Minibinder designs against an Actinomycetes DUF1062 domain-containing protein

The starting design was a 64-residue minibinder with three strands and a helix, and it sat with its first strand paired along a strand of the target, a DUF1062 domain-containing protein from Actinomycetes. All structures and changes in binding described here were computed, not measured.

Target: MLPWVVRRTRLPLLSLRCPGCGSETATTGEGRFRVNANGRLLDVWLLVRCVTCDRTSKLTVHERVPVGSLAAADLDGYRANDPGLVASRLLDPLLARRNRFTLDWTGAWRLHTPPERPDRAWPVQVRVAFDDPVPVRPDRLIAHGLGLGGRPASERKVSLAGRLG

Starting design: MKLTLTITIEKGKSVHTFKVTLDEKGKATYEYSGKKGKPLPELIQDSTFLIKKKFKENYLKRLQ

Modelled complex:
């Protein structure tokens, strides 16, 4: 049994049109929220930057919600720019739908396969595990892993290094 | 000699299995999630390359 492991190597980029320069790619960068409390109502944004012109945009996370409706740990996490909270908010499909963006996983994950062994017994069984929930098509992931196993790059016809179908 | 390679992915509640078999006559067959036929061309090409490479390596060892 050979383990293949999918791991995220960074947060994905966002496909989000920049109103300033027309670029369609943004990043969470260092991972920052903006929190604004007006009385008992809370607004929370996740900040993103255009990769081309560096213009900052805001993704709405919470809009005019009662402060008491949030767990204390979440409010503290927003204020502290908790990296885990940044990741969980960015990867939440509800956030993407609300803010009209999609995720670009190009270069944000890697398939980890064991070294090839000439004495390896056949038949060969491979089990793929996900350490991170990367949304890659299973059939394309298998093809990618098989391509790492020996074909010269000039003969490979599959790329999973970027977009997921 | 018959060679078999099986790859299994568990993703949430879904299980995907790809299998390639090279028989003693040199015929490769493929199965994806229990269905025989032609999966993605990339699966066919890369799996065929790998399993035929292994067959050739075994054959060359017997000539030693």
């Amino acid at each position: 049994m050979l383990p293949w492991v999918v791991r995220r190597t960074r947060l994905p980029l966002l496909s989000l049109r920049c109103p300033g320069c027309g670029s369609e790619t943004a990043t969470t960068g260092e991972g920052r929220f903006r929190v604004n409390a007006n009385g008992r109502l809370l607004d929370v944004w996740l900040l993103v930057r255009c990769v081309t012109c560096d213009r900052t945009s805001k993704l709405t996370v919470h809009e005019r919600v009662p402060v008491g409706s949030l767990a204390a740990a979440d409010l503290d996490g927003y204020r502290a720019n908790d990296p885990g909270l940044v990741a969980s908010r960015l990867l939440d499909p509800l956030l993407a739908r609300r803010n009209r963006f999609t995720l670009d996983w190009t270069g944000a994950w890697r398939l980890h396969t064991p070294p090839e062994r000439p004495d390896r017994a056949w038949p060969v069984q491979v089990r793929v595990a996900f350490d991170d929930p990367v949304p890659v098509r299973p059939d394309r992931l298998i093809a990618h892993g098989l391509g790492l196993g020996g074909r010269p790059a000039s003969e490979r016809k599959v790329s999973l290094a970027g977009r997921l179908g | 000699m018959k060679l078999t390679l099986t790859i299994t992915i568990e993703k949430g509640k879904s299980v995907h299995t790809f299998k390639v078999t090279l028989d003693e006559k040199g015929k490769a067959t493929y199965e994806y999630s229990g269905k025989k036929g032609k999966p993605l061309p990339e699966l066919i090409q890369d799996s065929t390359f790998l399993i035929k490479k292994k067959f050739k390596e075994n054959y060359l060892k017997r000539l030693q």

Binder T4, T6 and T8 made backbone hydrogen bonds with target V124, V126 and V128. The side chains alternating with them covered a hydrophobic surface: L3 and L5 lay on target W122, I7 met W4, V126, I142 and L146, and I9 met V128, F130, P138, L141 and I142. Binder E10 formed a salt bridge with target R127, and the binder's helix leaned on the target helix around D139 and on W122.

Below, W4 and all residues numbered above 100 are the target's, and the rest are the binder's. Each design was made from, and compared with, the best one up to that point, called the template.

1. K11→R/K35→Q changed a first-strand lysine that rested on target F130 and a third-strand lysine with no lasting contact. Computed binding went up, and this design became the template. In a shifted pose, R11 kept F130 and hydrogen bonded to the backbone of V136, while Q35 bonded to the backbone of D139. Either new bond may have helped, since the swaps came together.

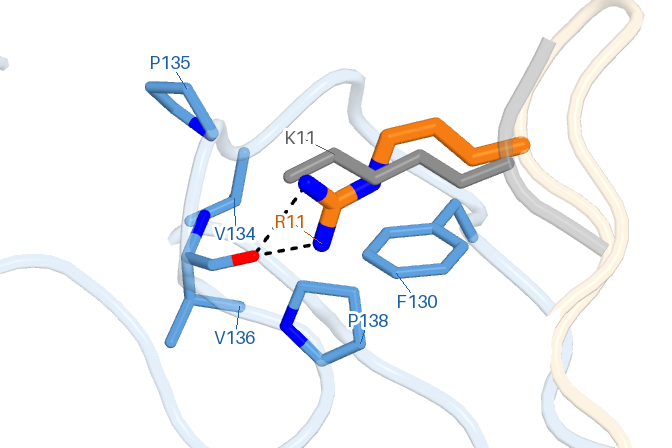
K11→R, with the old side chain in gray, the new one in orange, and target residues including F130 and V136 in blue. Dashes in these pictures mark polar contacts in a single prediction; a bond that most other predictions lack is treated as absent in the text.

2. R11→L/E42→D replaced the arginine touching target F130 and V136 and shortened a helix glutamate that had no regular partner. The pair was computed to be unfavorable. The binder shifted, and L11 still lay on F130, but a leucine side chain cannot donate a hydrogen bond. Losing the bond to V136 was a plausible cost, though D42 may also have mattered.

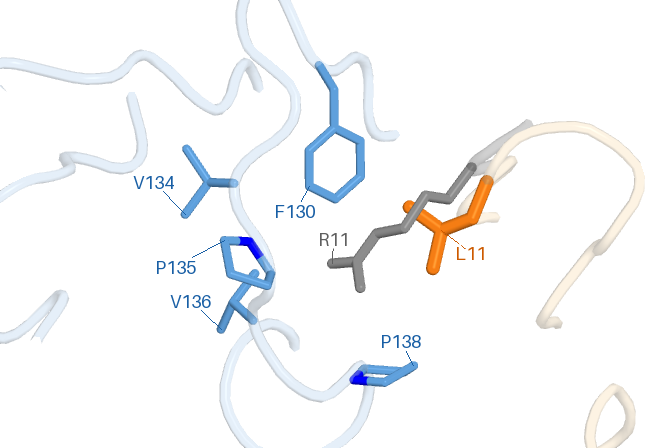
R11→L beside target F130, V134, P135 and V136.

3. R11→W put a large aromatic side chain where arginine had met F130 and the V136 backbone. Computed binding went down. W11 lay against F130, P133 and V134 but made no hydrogen bond, suggesting that more nonpolar contact with this target loop did not make up for the polar link.

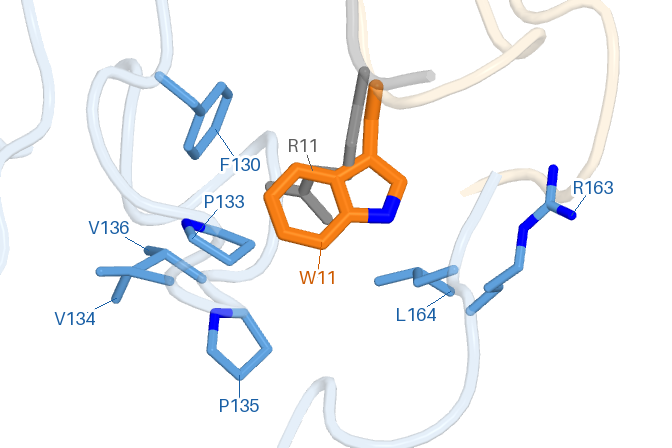
R11→W among target F130, P133, V134 and V136.

4. R11→L, this time alone, again replaced the side chain that reached F130 and V136. The swap was computed to be strongly unfavorable. The binder could not be placed reliably, so its contacts could not be read. The result fitted a need for hydrogen bonding at position 11, but why leucine fared better alongside D42 was unclear.

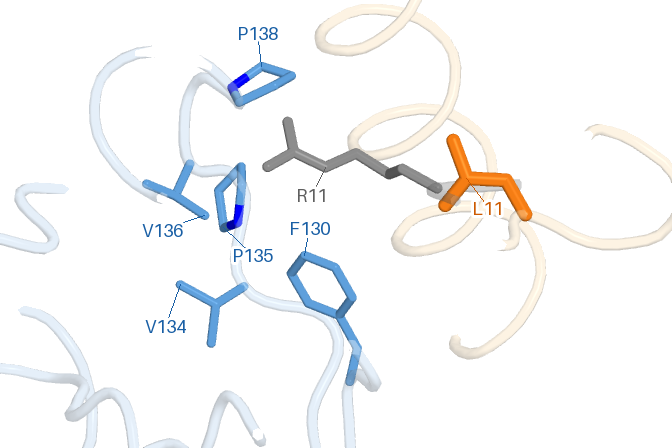
The single swap R11→L, with target F130, V136 and P138.

5. P39→L/E42→Q altered a loop proline that grazed target D139, along with the unpartnered helix glutamate. Computed binding was essentially unchanged, and the template stayed. With the pose shifted, L39 touched D139 and R140 and made a backbone hydrogen bond to D139, Q42 brushed R156, and I9 picked up L141. These added contacts brought no net benefit.

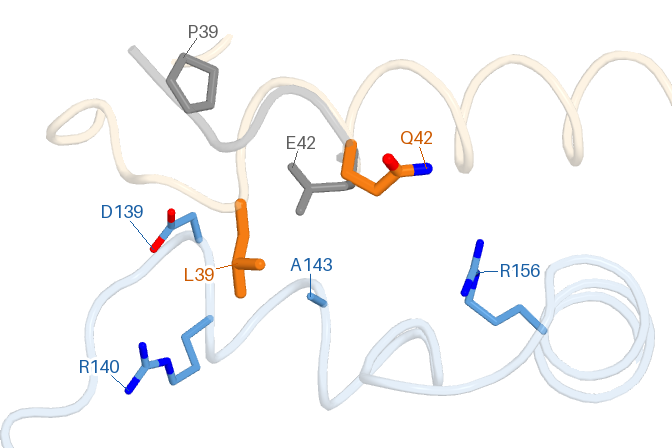
P39→L/E42→Q near target D139, R140 and R156, with the old binder overlaid on the new pose.

6. N58→E lengthened and charged a helix residue that had only skimmed target W122. This was computed to be favorable and was carried forward. E58 lay against W122 and hydrogen bonded to it, and the pose adjusted to bring I9 onto L141, P41 onto D139 and L43 onto R140. Glutamate reaches farther than asparagine and can accept a bond from an indole NH, which may explain the gain, although the adjusted pose could have contributed.

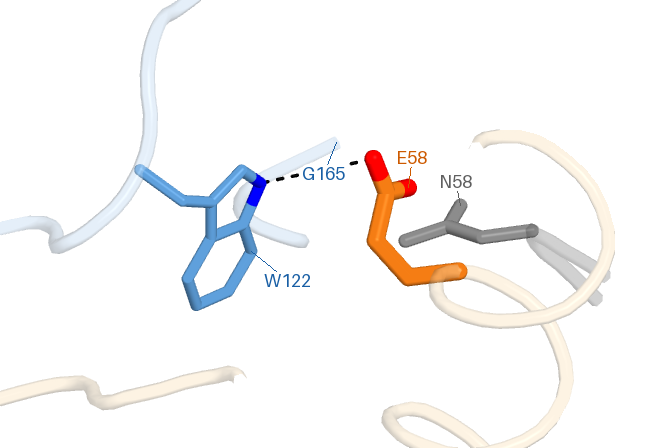
N58→E beside target W122 and G165, with the old binder overlaid on the new pose.

7. S47→Y/F55→Y placed tyrosines at two helix positions, where serine had touched target L148 and phenylalanine W122. Computed binding dropped. Y47 contacted L148 and R151 and bonded to the R151 backbone, while Y55 stayed on W122. The contacts did not explain the loss; extra bulk on this helix face was one possibility, and neither swap could be singled out.

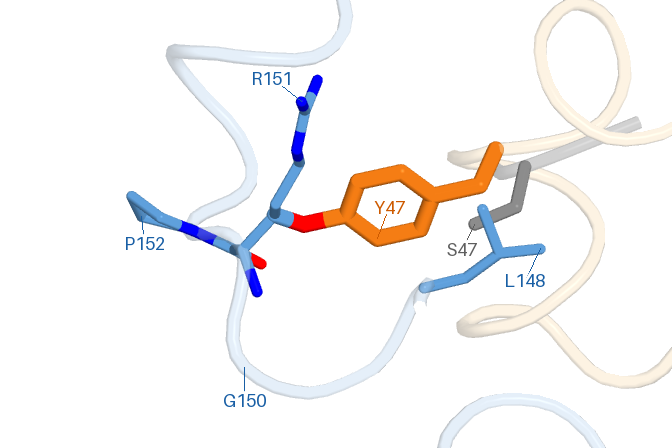
S47→Y near target L148 and R151, with the old binder superposed on the new pose.

8. S47→V exchanged the same serine, next to L148, for a branched nonpolar residue. The design was computed to be unfavorable. V47 met I142 instead, and the binder moved. E10 gained a backbone bond to V128 and L43 reached P138, but I7 lost W4 and L146, H16 lost P138, and D46 came near the like-charged D139. Poorer burial of I7 may have been the main cost, and valine is also a mediocre helix former.

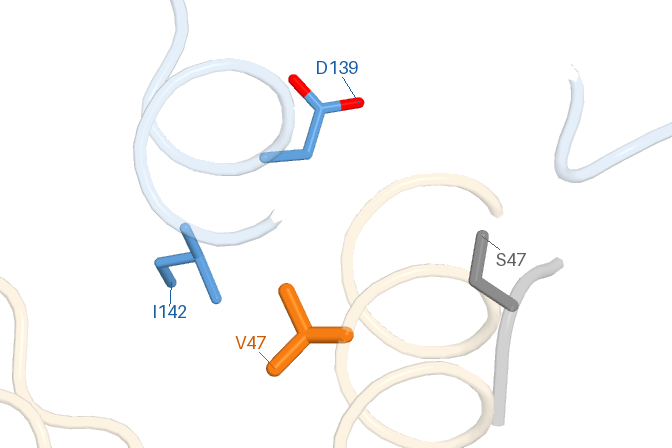
S47→V near target D139 and I142, with the old binder superposed on the new pose.

9. F55→V reduced the helix side chain lying on target W122. Computed binding went up sharply, making this design the template. V55 still touched W122, and in the shifted pose L5 gained contact with that ring, while E10 settled against R127 and made a backbone bond to V128. H16 left P138, and P41 and L43 left D139. The smaller residue probably made room around W122 and let the strands pair more fully.

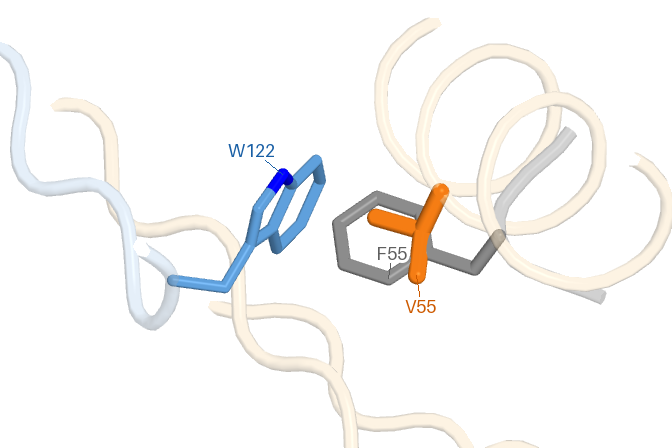
F55→V against target W122.

10. E10→H replaced the glutamate that lay against target R127, formed a salt bridge with it, and paired with the V128 backbone. Computed binding held level, and the swap was not kept. H10 retained the packing and the backbone bond and hydrogen bonded to R127. The negative charge therefore seemed dispensable when another polar contact took its place.

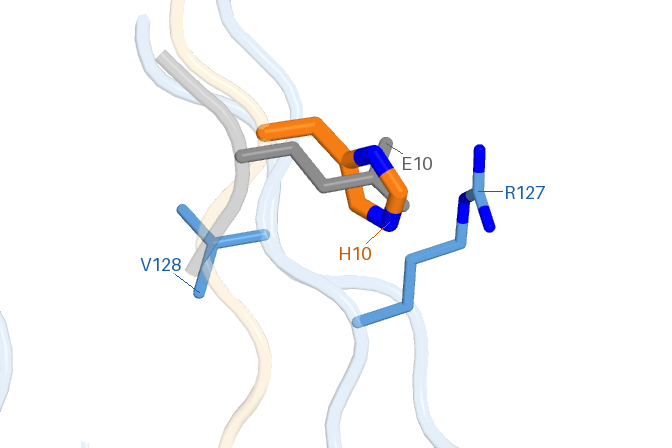
E10→H with target R127 and V128.

11. L5→F/L43→F enlarged a strand leucine on target W122 and V124 and a helix leucine on R137 and P138. The combination was computed to be neutral, leaving the template as it was. F5 additionally reached V126 and L146, and F43 lay on P138 and D139. However, I7 lost L146 and E10 no longer packed against R127, so the rings appeared mostly to redistribute contact.

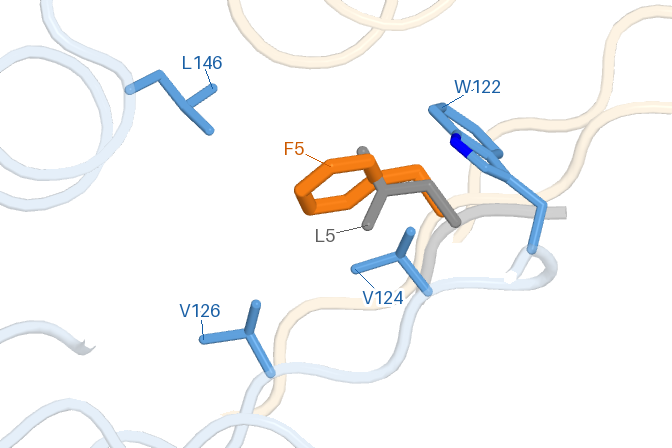
L5→F among target W122, V124, V126 and L146.

12. L3→R/E42→Y changed a strand leucine resting on target W122 and the helix glutamate, which in this template formed a salt bridge with R156. Computed binding fell steeply. The binder took a different pose, with R3 on W122 and Y42 on R137. A charge in the hydrophobic cluster, the missing salt bridge, or both could have been responsible.

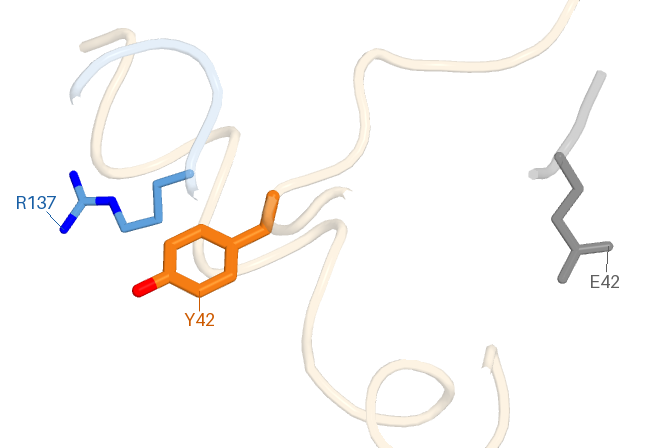
E42→Y beside target R137, with the old binder overlaid on the new pose.

13. I7→K put lysine in the middle of the first strand, where isoleucine had contacted target W4, V126, I142 and L146. It was computed to be highly unfavorable. No dependable pose emerged. The likely reason was that this nonpolar pocket offered nothing to offset the cost of stripping water from a charged amine.

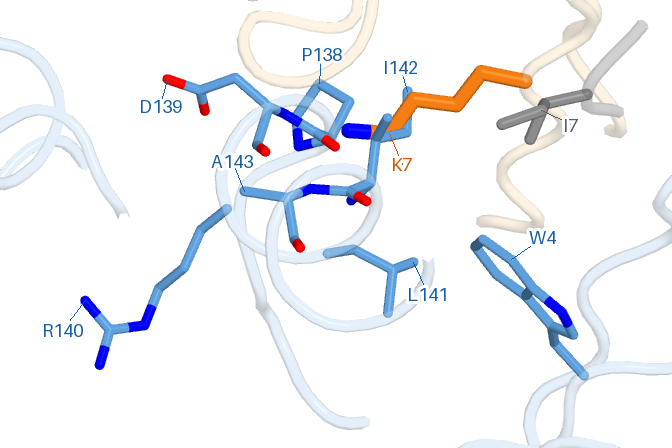
I7→K placed on the earlier design's pose, near target W4, P138, L141 and I142.

14. T4→M replaced a strand threonine whose contact was a backbone hydrogen bond with target V124. Computed binding went down by a large margin. M4 kept that bond, but the pose shifted: L5 came off W122, and E10 lost its packing on R127 and its bond to V128. New contacts of H16 with P138, Y32 with I142 and P41 with D139 evidently did not compensate. Threonine's branched side chain favors strands and may have steadied the pairing, although the local contact showed no cause.

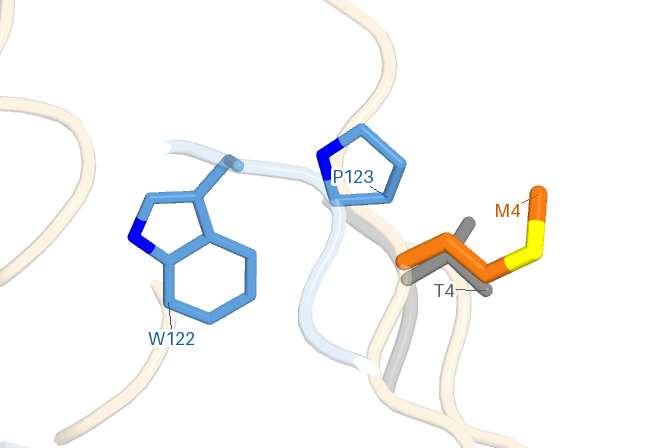
T4→M next to target W122 and P123.

15. R11→Q removed the charge from a residue that now touched target F130 and P135 and bonded to the backbones of V134 and V136. There was no appreciable change in computed binding, and arginine stayed. Q11 kept F130 and the V134 bond. Set beside leucine and tryptophan, which were tried on an earlier template, this suggested that hydrogen bonding to the loop mattered more than positive charge.

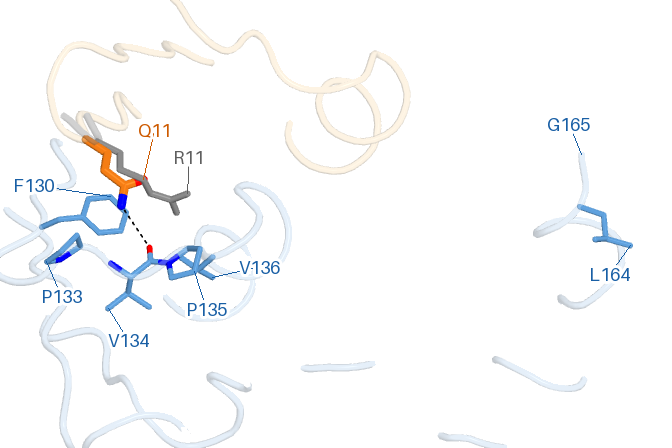
R11→Q beside target F130, V134, P135 and V136.

16. R11→Y/L50→V changed that same loop-binding arginine and a helix leucine lying on target D139, A143 and L148. Computed binding stayed about the same, so neither swap was kept. Y11 spread over F130, P133, V134, L160 and A161 and bonded to the P133 backbone. V50 met I142 and A143, L5 gained L146, and I9 lost L141. The tyrosine hydroxyl may have supplied the loop bond that tryptophan had not made, though the two swaps could also have offset each other.

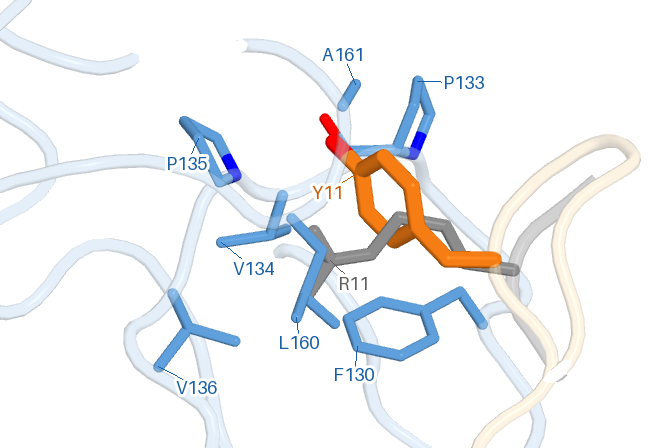
R11→Y among target F130, P133, V134, L160 and A161.

17. D46→E extended a helix aspartate that sat against target D139, close to its negative charge. The swap was computed to be neutral and was not adopted. E46 still touched D139, without the close approach of like charges, and formed a salt bridge with R156, while E10 lost its packing on R127. Surface salt bridges compete with water, which may be why this one added so little.

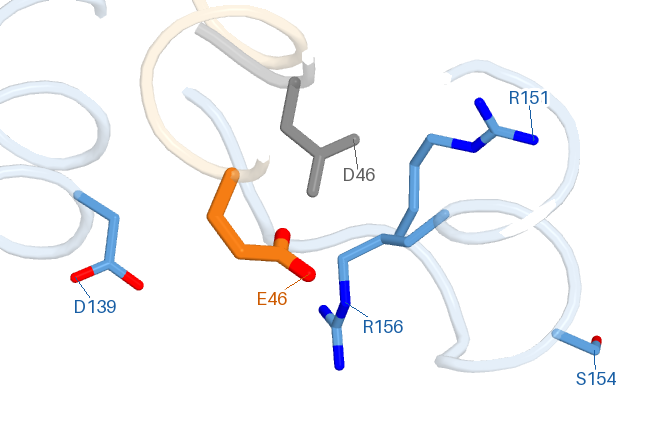
D46→E with target D139, R151 and R156.

18. D46→N replaced the same aspartate beside D139 with its uncharged amide. Computed binding again held steady, and the template was retained. N46 lay against D139 and hydrogen bonded to it. Since both ways of easing the charge repulsion made no difference, it had probably cost little.

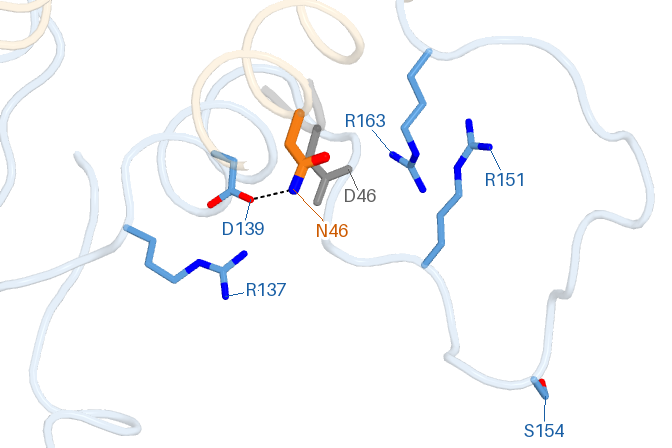
D46→N with target R137, D139 and R151.

The best design overall was design 9, which carried K11→R/K35→Q/F55→V/N58→E. Its computed binding was far above that of the starting design, and its interface was predicted with confidence, although Q35 no longer had a steady place in it.

Final design: MKLTLTITIERGKSVHTFKVTLDEKGKATYEYSGQKGKPLPELIQDSTFLIKKKVKEEYLKRLQ

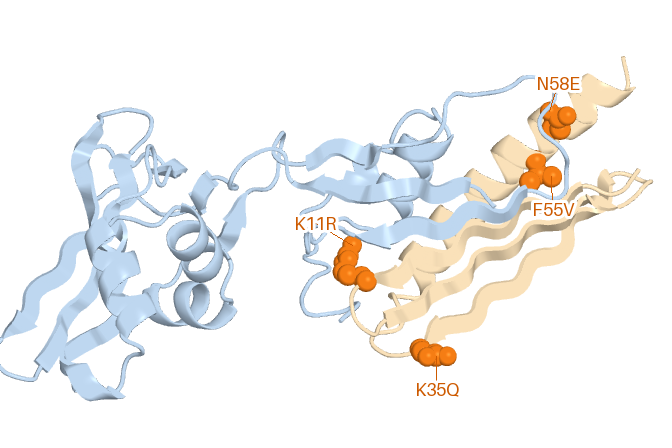
The final complex, with the target in pale blue, the binder in pale orange, and the side chains that differ from the start as orange spheres.

The predictions favored a binder whose first strand paired with target V124 to V128 through the backbones of positions 4, 6, 8 and 10, with nonpolar side chains at 3, 5, 7 and 9 covering the surface from W122 to I142 and F130. Position 11 did best with a side chain that both lay on F130 and hydrogen bonded to the backbone of the P133 to V136 loop, as arginine, glutamine and tyrosine did. On the helix, the predictions preferred a small hydrophobic residue at 55 and glutamate at 58, both against W122, and serine at 47. Positions 10 and 46 tolerated the polar alternatives tried, and 5 and 43 jointly tolerated phenylalanine. The predictions argued against a charge at 7, methionine in place of threonine at 4, leucine or tryptophan at 11, valine at 47, an aromatic ring at 55, and arginine at 3 combined with tyrosine at 42.